Designing a minibinder against a Nudix hydrolase domain

One glutamate sits in the middle of this binding site, on a target helix lined with charged side chains and flanked by loops with exposed backbone. The target is a Nudix hydrolase domain-containing protein from the Bacteroidota/Chlorobiota group, and the binder is a helical miniprotein of 81 residues.

Target sequence: MSGIVSNFVEVFLFRYFEGKPKYLLLKRSEKVSTPNIWQVLTATINTGETAFQTAIREIGEETGLKVINLYSAPFVSSFYRQDTDSVHIAPIFIAEVSDGSVVISDEHTECKWCNLDEAINLLYWFNQIENLKLTDIHLKEEKYFKTLTETKKIKL

Starting binder: MSEAERLLERIMDLFRKNKVKDRRARNYTNAALNLYAYGLDDETAELIVRMLRERGGVPEDDARRIAELAAELYRALFIDQ

Here is the predicted structure of the unmutated complex.
């Protein structure tokens, strides 16, 4: 194995609809790598940024939404890339975002607020599906929601 | 027109000067406001300048002016009530 790479973040954006969380999925444009797939927000960390600064900047840049609450997930995204012989590890953020219209960037062509089942059917990457299931548990189950909100909130 | 509205209009004018479409300009402004919520300081302003230069194609002088105006906008919206 040639190394471990940690240069990006995954962000699960959610909003409550009638008391239940829905997740924002984004469809990648034809102009970008791995085109025309549904994904969660991912972003490369810019020089000089912390991972959480990347997350909150990219939420604004790619969706136009305000960050209401930001949590560092107690799990990370990880996968092996054969073409570079490297293991990739990324911090995961769970972000409650403002009401209002999503304004997608040119990197995407569509967006959709999905419940868990809809998101599982749309998401292209297996690891994002599994991480969304974990996120959904942390928002819906009292024990994990308490842990998330009391110990993992990134504070102003 | 409110102080916040005047500040936003000045920001949008600088984006238009640099041929950034209004949709993208509003998103960059919202990105700046998200960043300032977690630190209204010079280090954060430098991150905003970098975003505007590298992703927005905005020249450094105008990017710095936008970051300054965004800090004033953040203050007008969320601090100075």
């Amino acid at each position: 194995m040639s190394g471990i790479v940690s240069n990006f973040v995954e962000v699960f954006l959610f909003r409550y609809f009638e008391g239940k969380p829905k997740y924002l999925l984004l469809k990648r444009s034809e102009k970008v790598s791995t085109p025309n797939i549904w994904q969660v927000l991912t972003a490369t960390i810019n020089t000089g940024e912390t991972a959480f600064q990347t997350a909150i900047r990219e939420i604004g840049e790619e969706t136009g939404l305000k960050v209401i609450n930001l949590y560092s997930a107690p799990f990370v995204s990880s996968f092996y890339r054969q073409d570079t012989d490297s293991v990739h590890i990324a911090p995961i953020f769970i972000a409650e975002v403002s009401d209002g219209s999503v304004v997608i960037s040119d990197e995407h062509t569509e967006c959709k607020w999905c419940n868990l089942d809809e998101a599982i059917n749309l998401l292209y990457w297996f690891n994002q599906i599994e991480n969304l299931k974990l996120t959904d548990i942390h928002l819906k189950e009292e024990k994990y929601f308490k842990t998330l909100t009391e110990t993992k909130k990134i504070k102003l | 027109m409110s102080e916040a509205e005047r500040l936003l209009e000045r920001i949008m004018d600088l984006f238009r000067k640099n041929k950034v479409k209004d949709r993208r300009a509003r998103n960059y402004t919202n990105a700046a406001l998200n960043l300032y919520a977690y630190g209204l300081d010079d280090e954060t302003a430098e991150l905003i300048v970098r975003m505007l230069r590298e992703r927005g194609g905005v020249p450094e002088d105008d990017a710095r002016r936008i970051a300054e105006l965004a800090a004033e906008l953040y203050r007008a919206l969320f601090i100075d009530q």

That glutamate is the target's E61. The binder's second helix lies across it, running from target V103 at one end to target F52 and I56 at the other, while the third helix approaches target T47 and R57. All structures and outcomes here are computed rather than measured, so read every effect on binding as a prediction. Mutations are always in the binder, and each variant is built on and compared with the current lead, initially the starting design.

1. What does N34I do in the second helix? Result: The variant ranks far lower, and the model cannot place it reliably on the target. In the lead, binder N34 hydrogen-bonds to the backbone of target I56, L65 and V67 while resting against I56 and V67. Isoleucine is similar in size but has no side-chain donor or acceptor, so it probably leaves those backbone groups covered and without a partner.

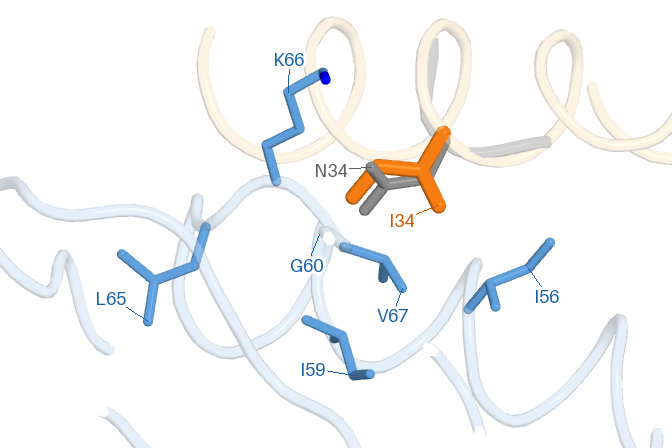
N34I laid onto the earlier pose near target I56, L65 and V67, with the old side chain gray, the new one orange and target residues blue. Only one of the repeated predictions is pictured each time, with dashes for its possible hydrogen bonds; a bond that most other predictions lack is treated as absent in the text.

2. How does R50N fare in the third helix? Result: The ranking holds about level. Binder R50 leans on target T47, which the shorter asparagine only grazes. Binder N34 also loses its hydrogen bond to target I56, and binder Y38 its contact with target F52, without evident cost. The starting design remains the lead.

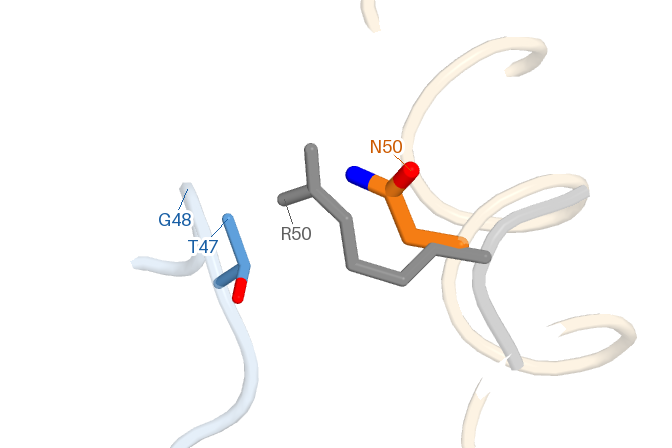
R50N beside target T47 and G48.

3. What happens with N27I+N34W+R55Y? Result: Predicted affinity falls sharply, and no dependable binding mode emerges. Besides replacing N34, this removes binder N27, which hydrogen-bonds to the backbone of target E61 and V103, and binder R55, which forms salt bridges with target E58, E61, E62 and E107. Any of these losses could be responsible, as could the bulk of tryptophan.

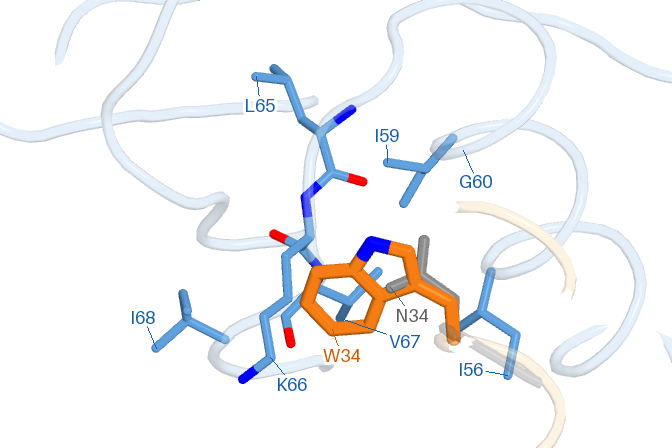
N34W laid onto the earlier pose near target I56, G60, L65 and V67.

4. What is the effect of Y38A at the end of the second helix? Result: The modelled interface improves. Binder Y38 lies against target F52, I56, I154, K155 and L156, whereas alanine just brushes F52, I56 and L156. Lost contact does not explain a gain, though one possibility is that the ring crowds the target's C-terminal tail. Y38A is carried forward as the current lead.

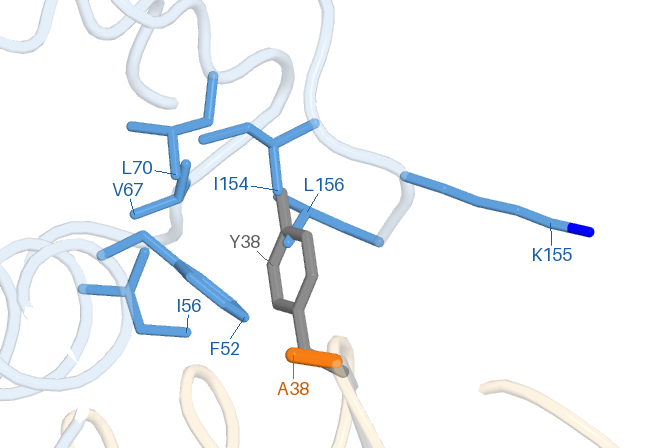
Y38A among target F52, I56, I154, K155 and L156.

5. Where does N27H+N34L+M51E land? Result: It ranks well below the lead, with no trustworthy placement. Both backbone-binding asparagines are gone, and binder M51, which rests on target R57, becomes an acid close to the target's glutamates. Leucine shares isoleucine's inability to hydrogen-bond through its side chain, but the mutations cannot be judged separately here.

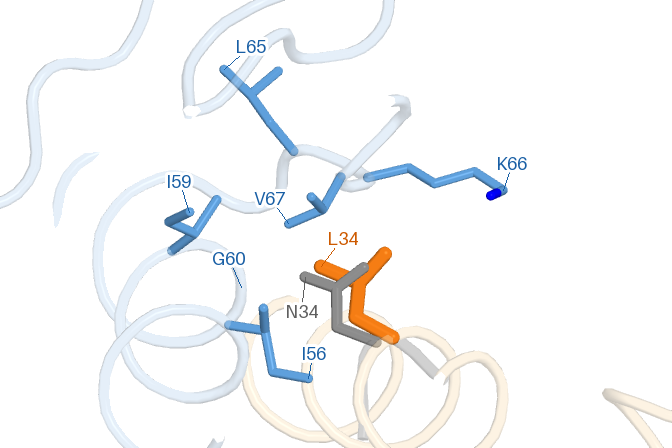
N34L laid onto the earlier pose near target I56, L65 and V67.

6. What about N30A? Result: Predicted affinity is essentially unchanged. Binder N30, in the second helix, touches target G64 and hydrogen-bonds to its backbone. Alanine keeps the touch and gives up the bond, which suggests this asparagine matters much less than N34. The lead stays as it is.

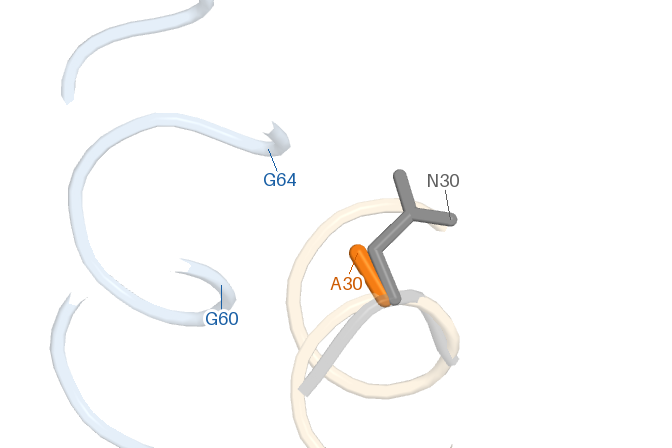
N30A next to target G60 and G64.

7. How does Y28R+N30E+R50Q compare? Result: The modelled interface deteriorates badly, and the binder shifts position. In the lead, binder Y28, N30 and R50 meet target E61, G64 and T47 respectively, but none of their replacements holds a stable contact. The salt bridge from binder R55 to target E107 also goes. An arginine near E61 looks attractive on paper, yet no pairing appears in this combination.

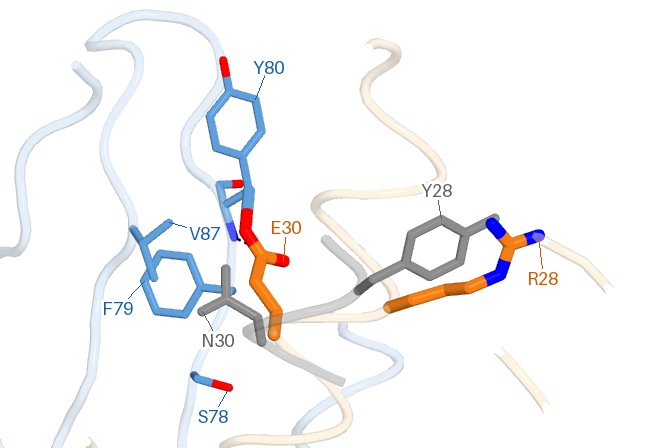
N30E and Y28R, with the old binder laid onto the new pose, and target S78, F79, Y80 and V87.

8. What comes of M12F+R23D+A37S? Result: The ranking hardly moves, and the lead is kept. Binder D23 still touches target V103 but lacks the arginine's hydrogen bond to the I104 backbone. Binder S37 settles against target L156, and position 12 stays off the interface. Meanwhile binder R24 gains a hydrogen bond to the target's E61 backbone and contact with S105, perhaps offsetting the losses, which include binder R50's contact with target T47.

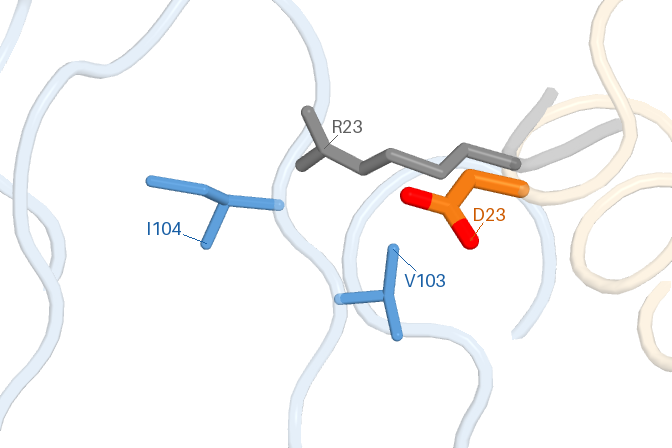
R23D beside target V103 and I104.

9. What does Y28L change? Result: The variant is about even with the lead and is not adopted. Leucine rests on target E61 as tyrosine does, so a nonpolar surface seems sufficient at this second-helix position, without ring or hydroxyl. Elsewhere, binder L47 picks up target G48, and binder R55 lets go of target E107.

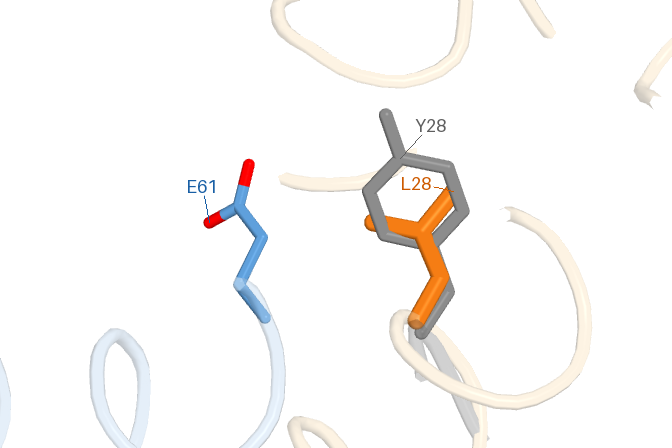
Y28L against target E61.

10. And R23K, at the start of the second helix? Result: Predicted affinity stays roughly level, so the lead stands. Lysine retains the contact with target V103 and loses the hydrogen bond to the I104 backbone, much as aspartate does. Binder R55 also drops its salt bridges to target E62 and E107. None of these polar links appears essential.

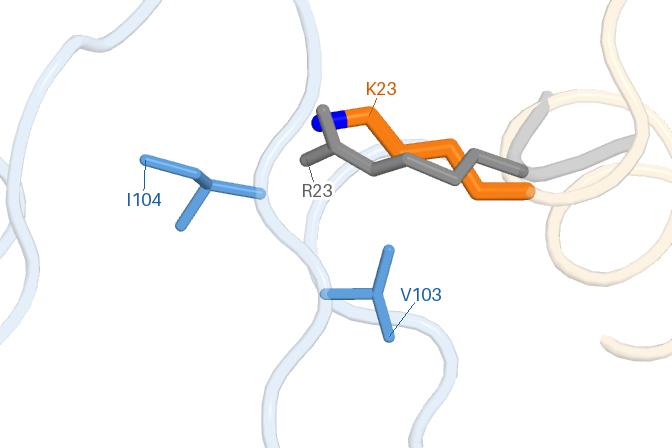
R23K beside target V103 and I104.

11. How does N27H+A38I+M51Y perform? Result: It ranks far lower, and its position on the target is uncertain. Histidine may not reproduce binder N27's hydrogen bonds to the backbone of target E61 and V103. Isoleucine adds bulk near target F52 and I56, and tyrosine puts a rigid ring where a flexible methionine meets target R57. Binder N34 is retained, so it alone is evidently not enough to hold the complex.

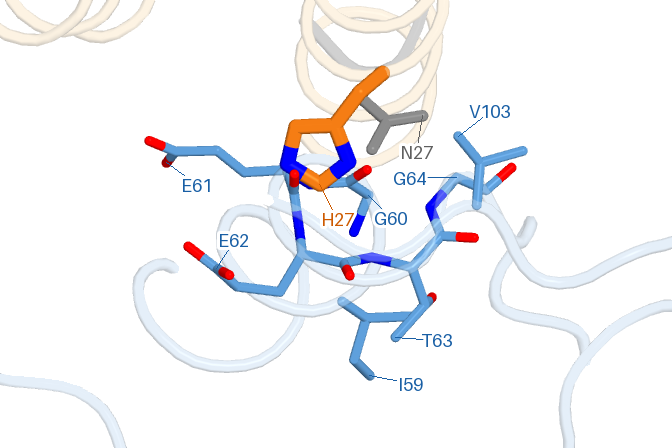
N27H laid onto the earlier pose near target G60, E61, G64 and V103.

12. What follows from Y28L+A31V+A37Y? Result: Predicted affinity falls steeply, with no convincing complex. Binder A31 fits against target R57, G60 and E61, and binder A37 skims target L156. Since Y28L is neutral alone, suspicion rests on the enlarged alanines. Valine plausibly pushes the helices apart at G60, although the tyrosine could also be at fault.

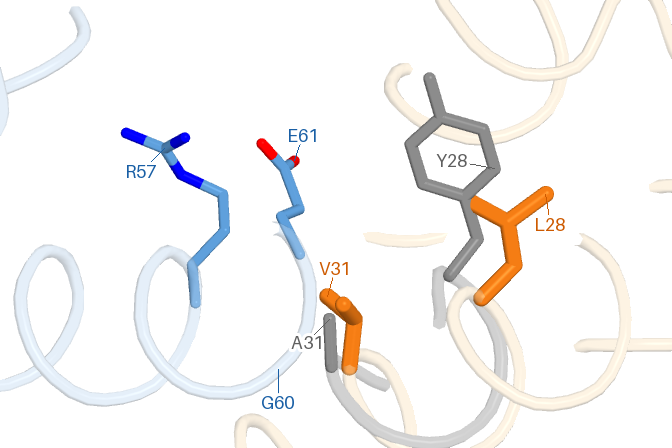
A31V and Y28L with target R57, G60 and E61.

13. What does N34Q+L47K+F78A produce? Result: The variant drops far down the ranking and finds no reliable pose. Glutamine keeps binder N34's amide but adds a carbon, which may misalign it with the target backbone around L65 and V67. The other mutations remove binder L47's packing against target E49 and Q53 and binder F78's faint contact with target K66, so the cause remains open.

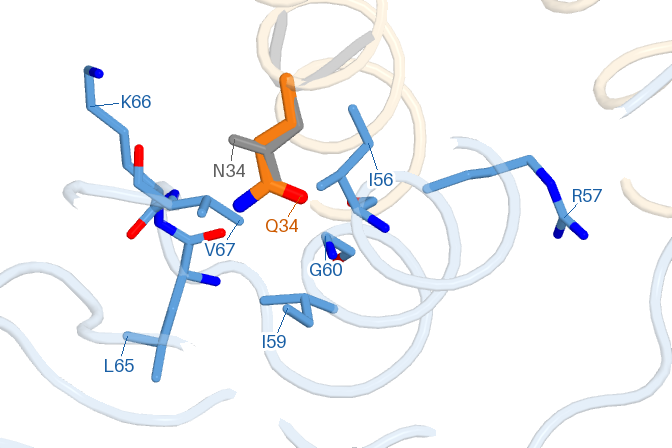
N34Q laid onto the earlier pose near target I56, L65 and V67.

14. How does R50Q behave by itself? Result: Its rank is much the same as the lead's, and it is not carried forward. Glutamine trades the arginine's packing on target T47 for a hydrogen bond to that residue's backbone, while binder R55 loses target E107. This suggests that variant 7 suffers from Y28R, N30E or the combination, rather than from R50Q alone.

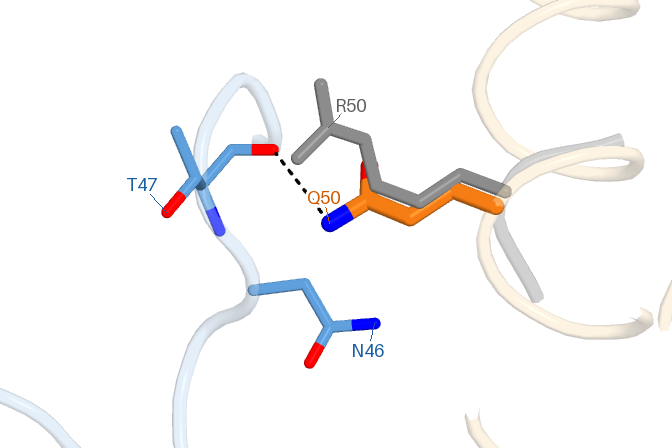
R50Q beside target N46 and T47.

15. What is the outcome of L35Y? Result: The modelled interface deteriorates markedly. Binder L35, in the second helix, nestles among target Q53, I56 and R57. Tyrosine hydrogen-bonds to target E49 and R57 and still leans on R57, but leaves Q53 and I56, and the salt bridge from binder R55 to target E107 is lost too. The new hydrogen bonds apparently cannot make up for leucine's snug nonpolar fit.

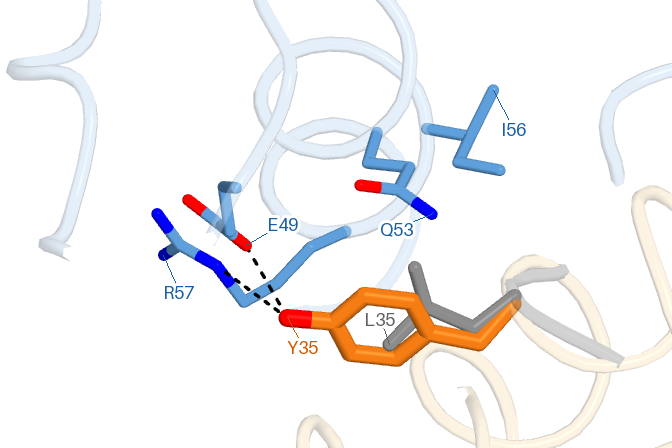
L35Y among target E49, Q53, I56 and R57.

16. Where does Y28L+A31M+R55E rank? Result: Far below the lead, with no credible placement. Glutamate at binder position 55 would face target E58, E61, E62 and E107, turning attraction into likely repulsion despite the nearby target R57. Methionine also has to fit where binder A31 meets target G60. Either could explain the result, given that Y28L is tolerated alone.

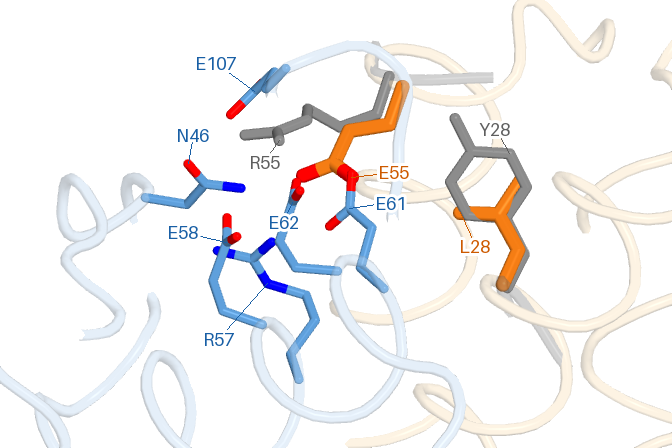
R55E and Y28L laid onto the earlier pose near target R57, E58, E61, E62 and E107.

17. What about N30G+L35H+R55K? Result: Predicted affinity falls a long way, and the model cannot settle on a complex. Glycine may loosen the binder helix opposite target G64, and histidine brings a polar ring to leucine's place by target I56. Lysine keeps the positive charge but lacks arginine's broad head for bridging the target's glutamates. Their separate effects are unknown.

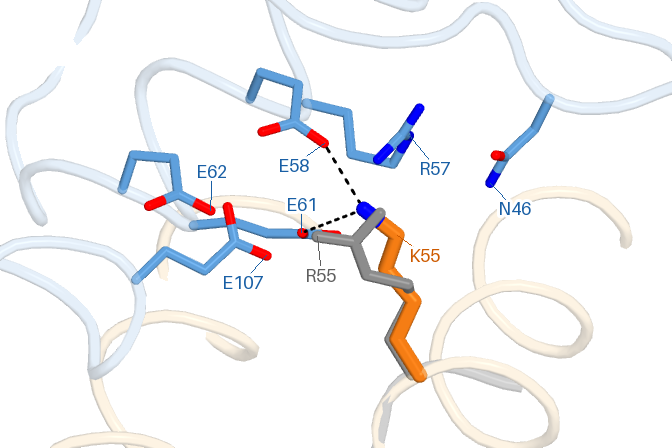
R55K with target R57, E58, E61, E62 and E107.

18. How does R23H+A38Y+Y74F turn out? Result: The variant ranks much lower and has no dependable pose. It restores the binder tyrosine whose removal helps in variant 4, changes the residue facing target V103 and I104, and alters a fourth-helix position with no stable target contact. The starting design docks with Y38, and position 23 accepts other residues, so the contacts do not explain a drop this large.

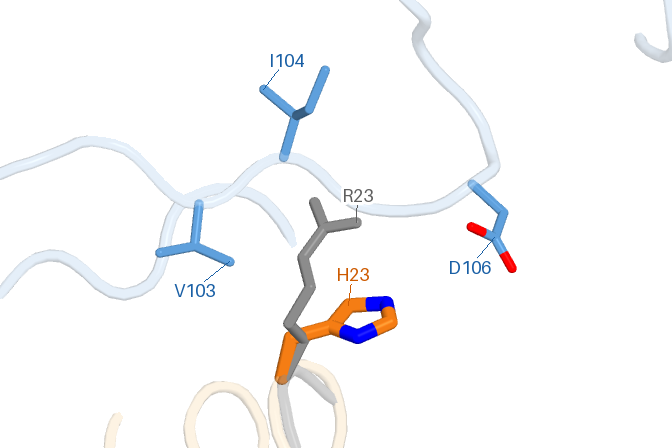
R23H laid onto the earlier pose near target V103, I104 and D106.

19. What does K21P+N30A+F78Y do? Result: Predicted affinity rises, and this variant becomes the current lead. Binder A30 sits against target G60 and G64, and binder Y78 rests on target K66, which phenylalanine only grazes. Binder P21 makes no stable target contact, though it may stiffen the loop before the second helix. Binder R55 loses target E107. N30A is neutral alone, so the gain probably involves K21P, F78Y or the mutations acting together.

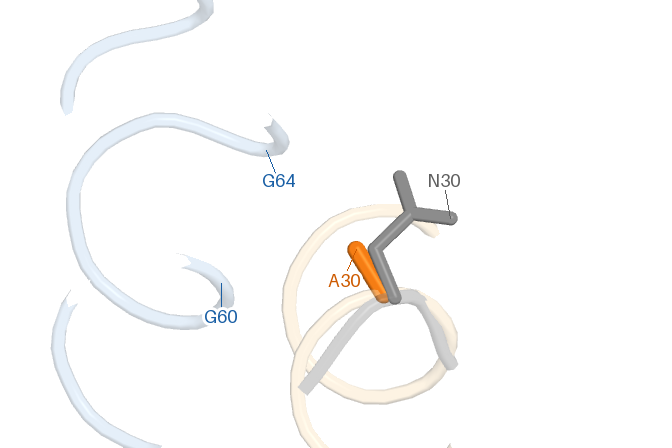
N30A against target G60 and G64.

The best design overall is the starting binder with K21P+N30A+Y38A+F78Y. It ranks far higher than the start, and its interface is predicted with confidence.

Final binder: MSEAERLLERIMDLFRKNKVPDRRARNYTAAALNLYAAGLDDETAELIVRMLRERGGVPEDDARRIAELAAELYRALYIDQ

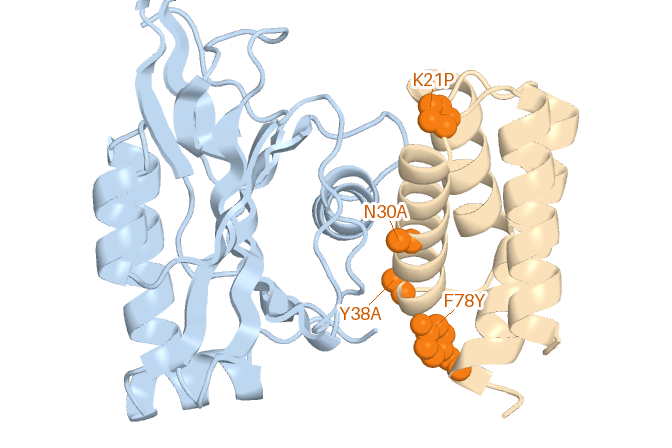
The whole final complex, with the target pale blue, the binder pale orange and side chains that differ from the start as orange spheres.

So what does this target want? The predictions favor a binder helix that combines hydrogen bonds to the target's backbone with close, compact packing. The clearest single-mutation evidence supports asparagine at binder position 34, bonding to target I56, L65 and V67, and leucine at 35, fitting among target Q53, I56 and R57. They also favor keeping binder N27 against the backbone of target E61 and V103, a small A31 opposite target G60, and R55 paired with target E58 and E61. Every variant that changes one of those three ranks far lower, but always with other mutations present.

Around that core, alanine is preferred to tyrosine at binder position 38, and P21, A30 and Y78 are favored as a set. There is more freedom at the edges, where position 23 accepts lysine, 28 leucine, and 50 asparagine or glutamine. The predictions argue against a hydrophobic residue at 34 and rings at 35 or 38, and more tentatively against extra bulk at 31 or an acid at 55. Added contact is not in itself a gain here: the modelled interface can improve when a large side chain goes and deteriorate when new hydrogen bonds appear.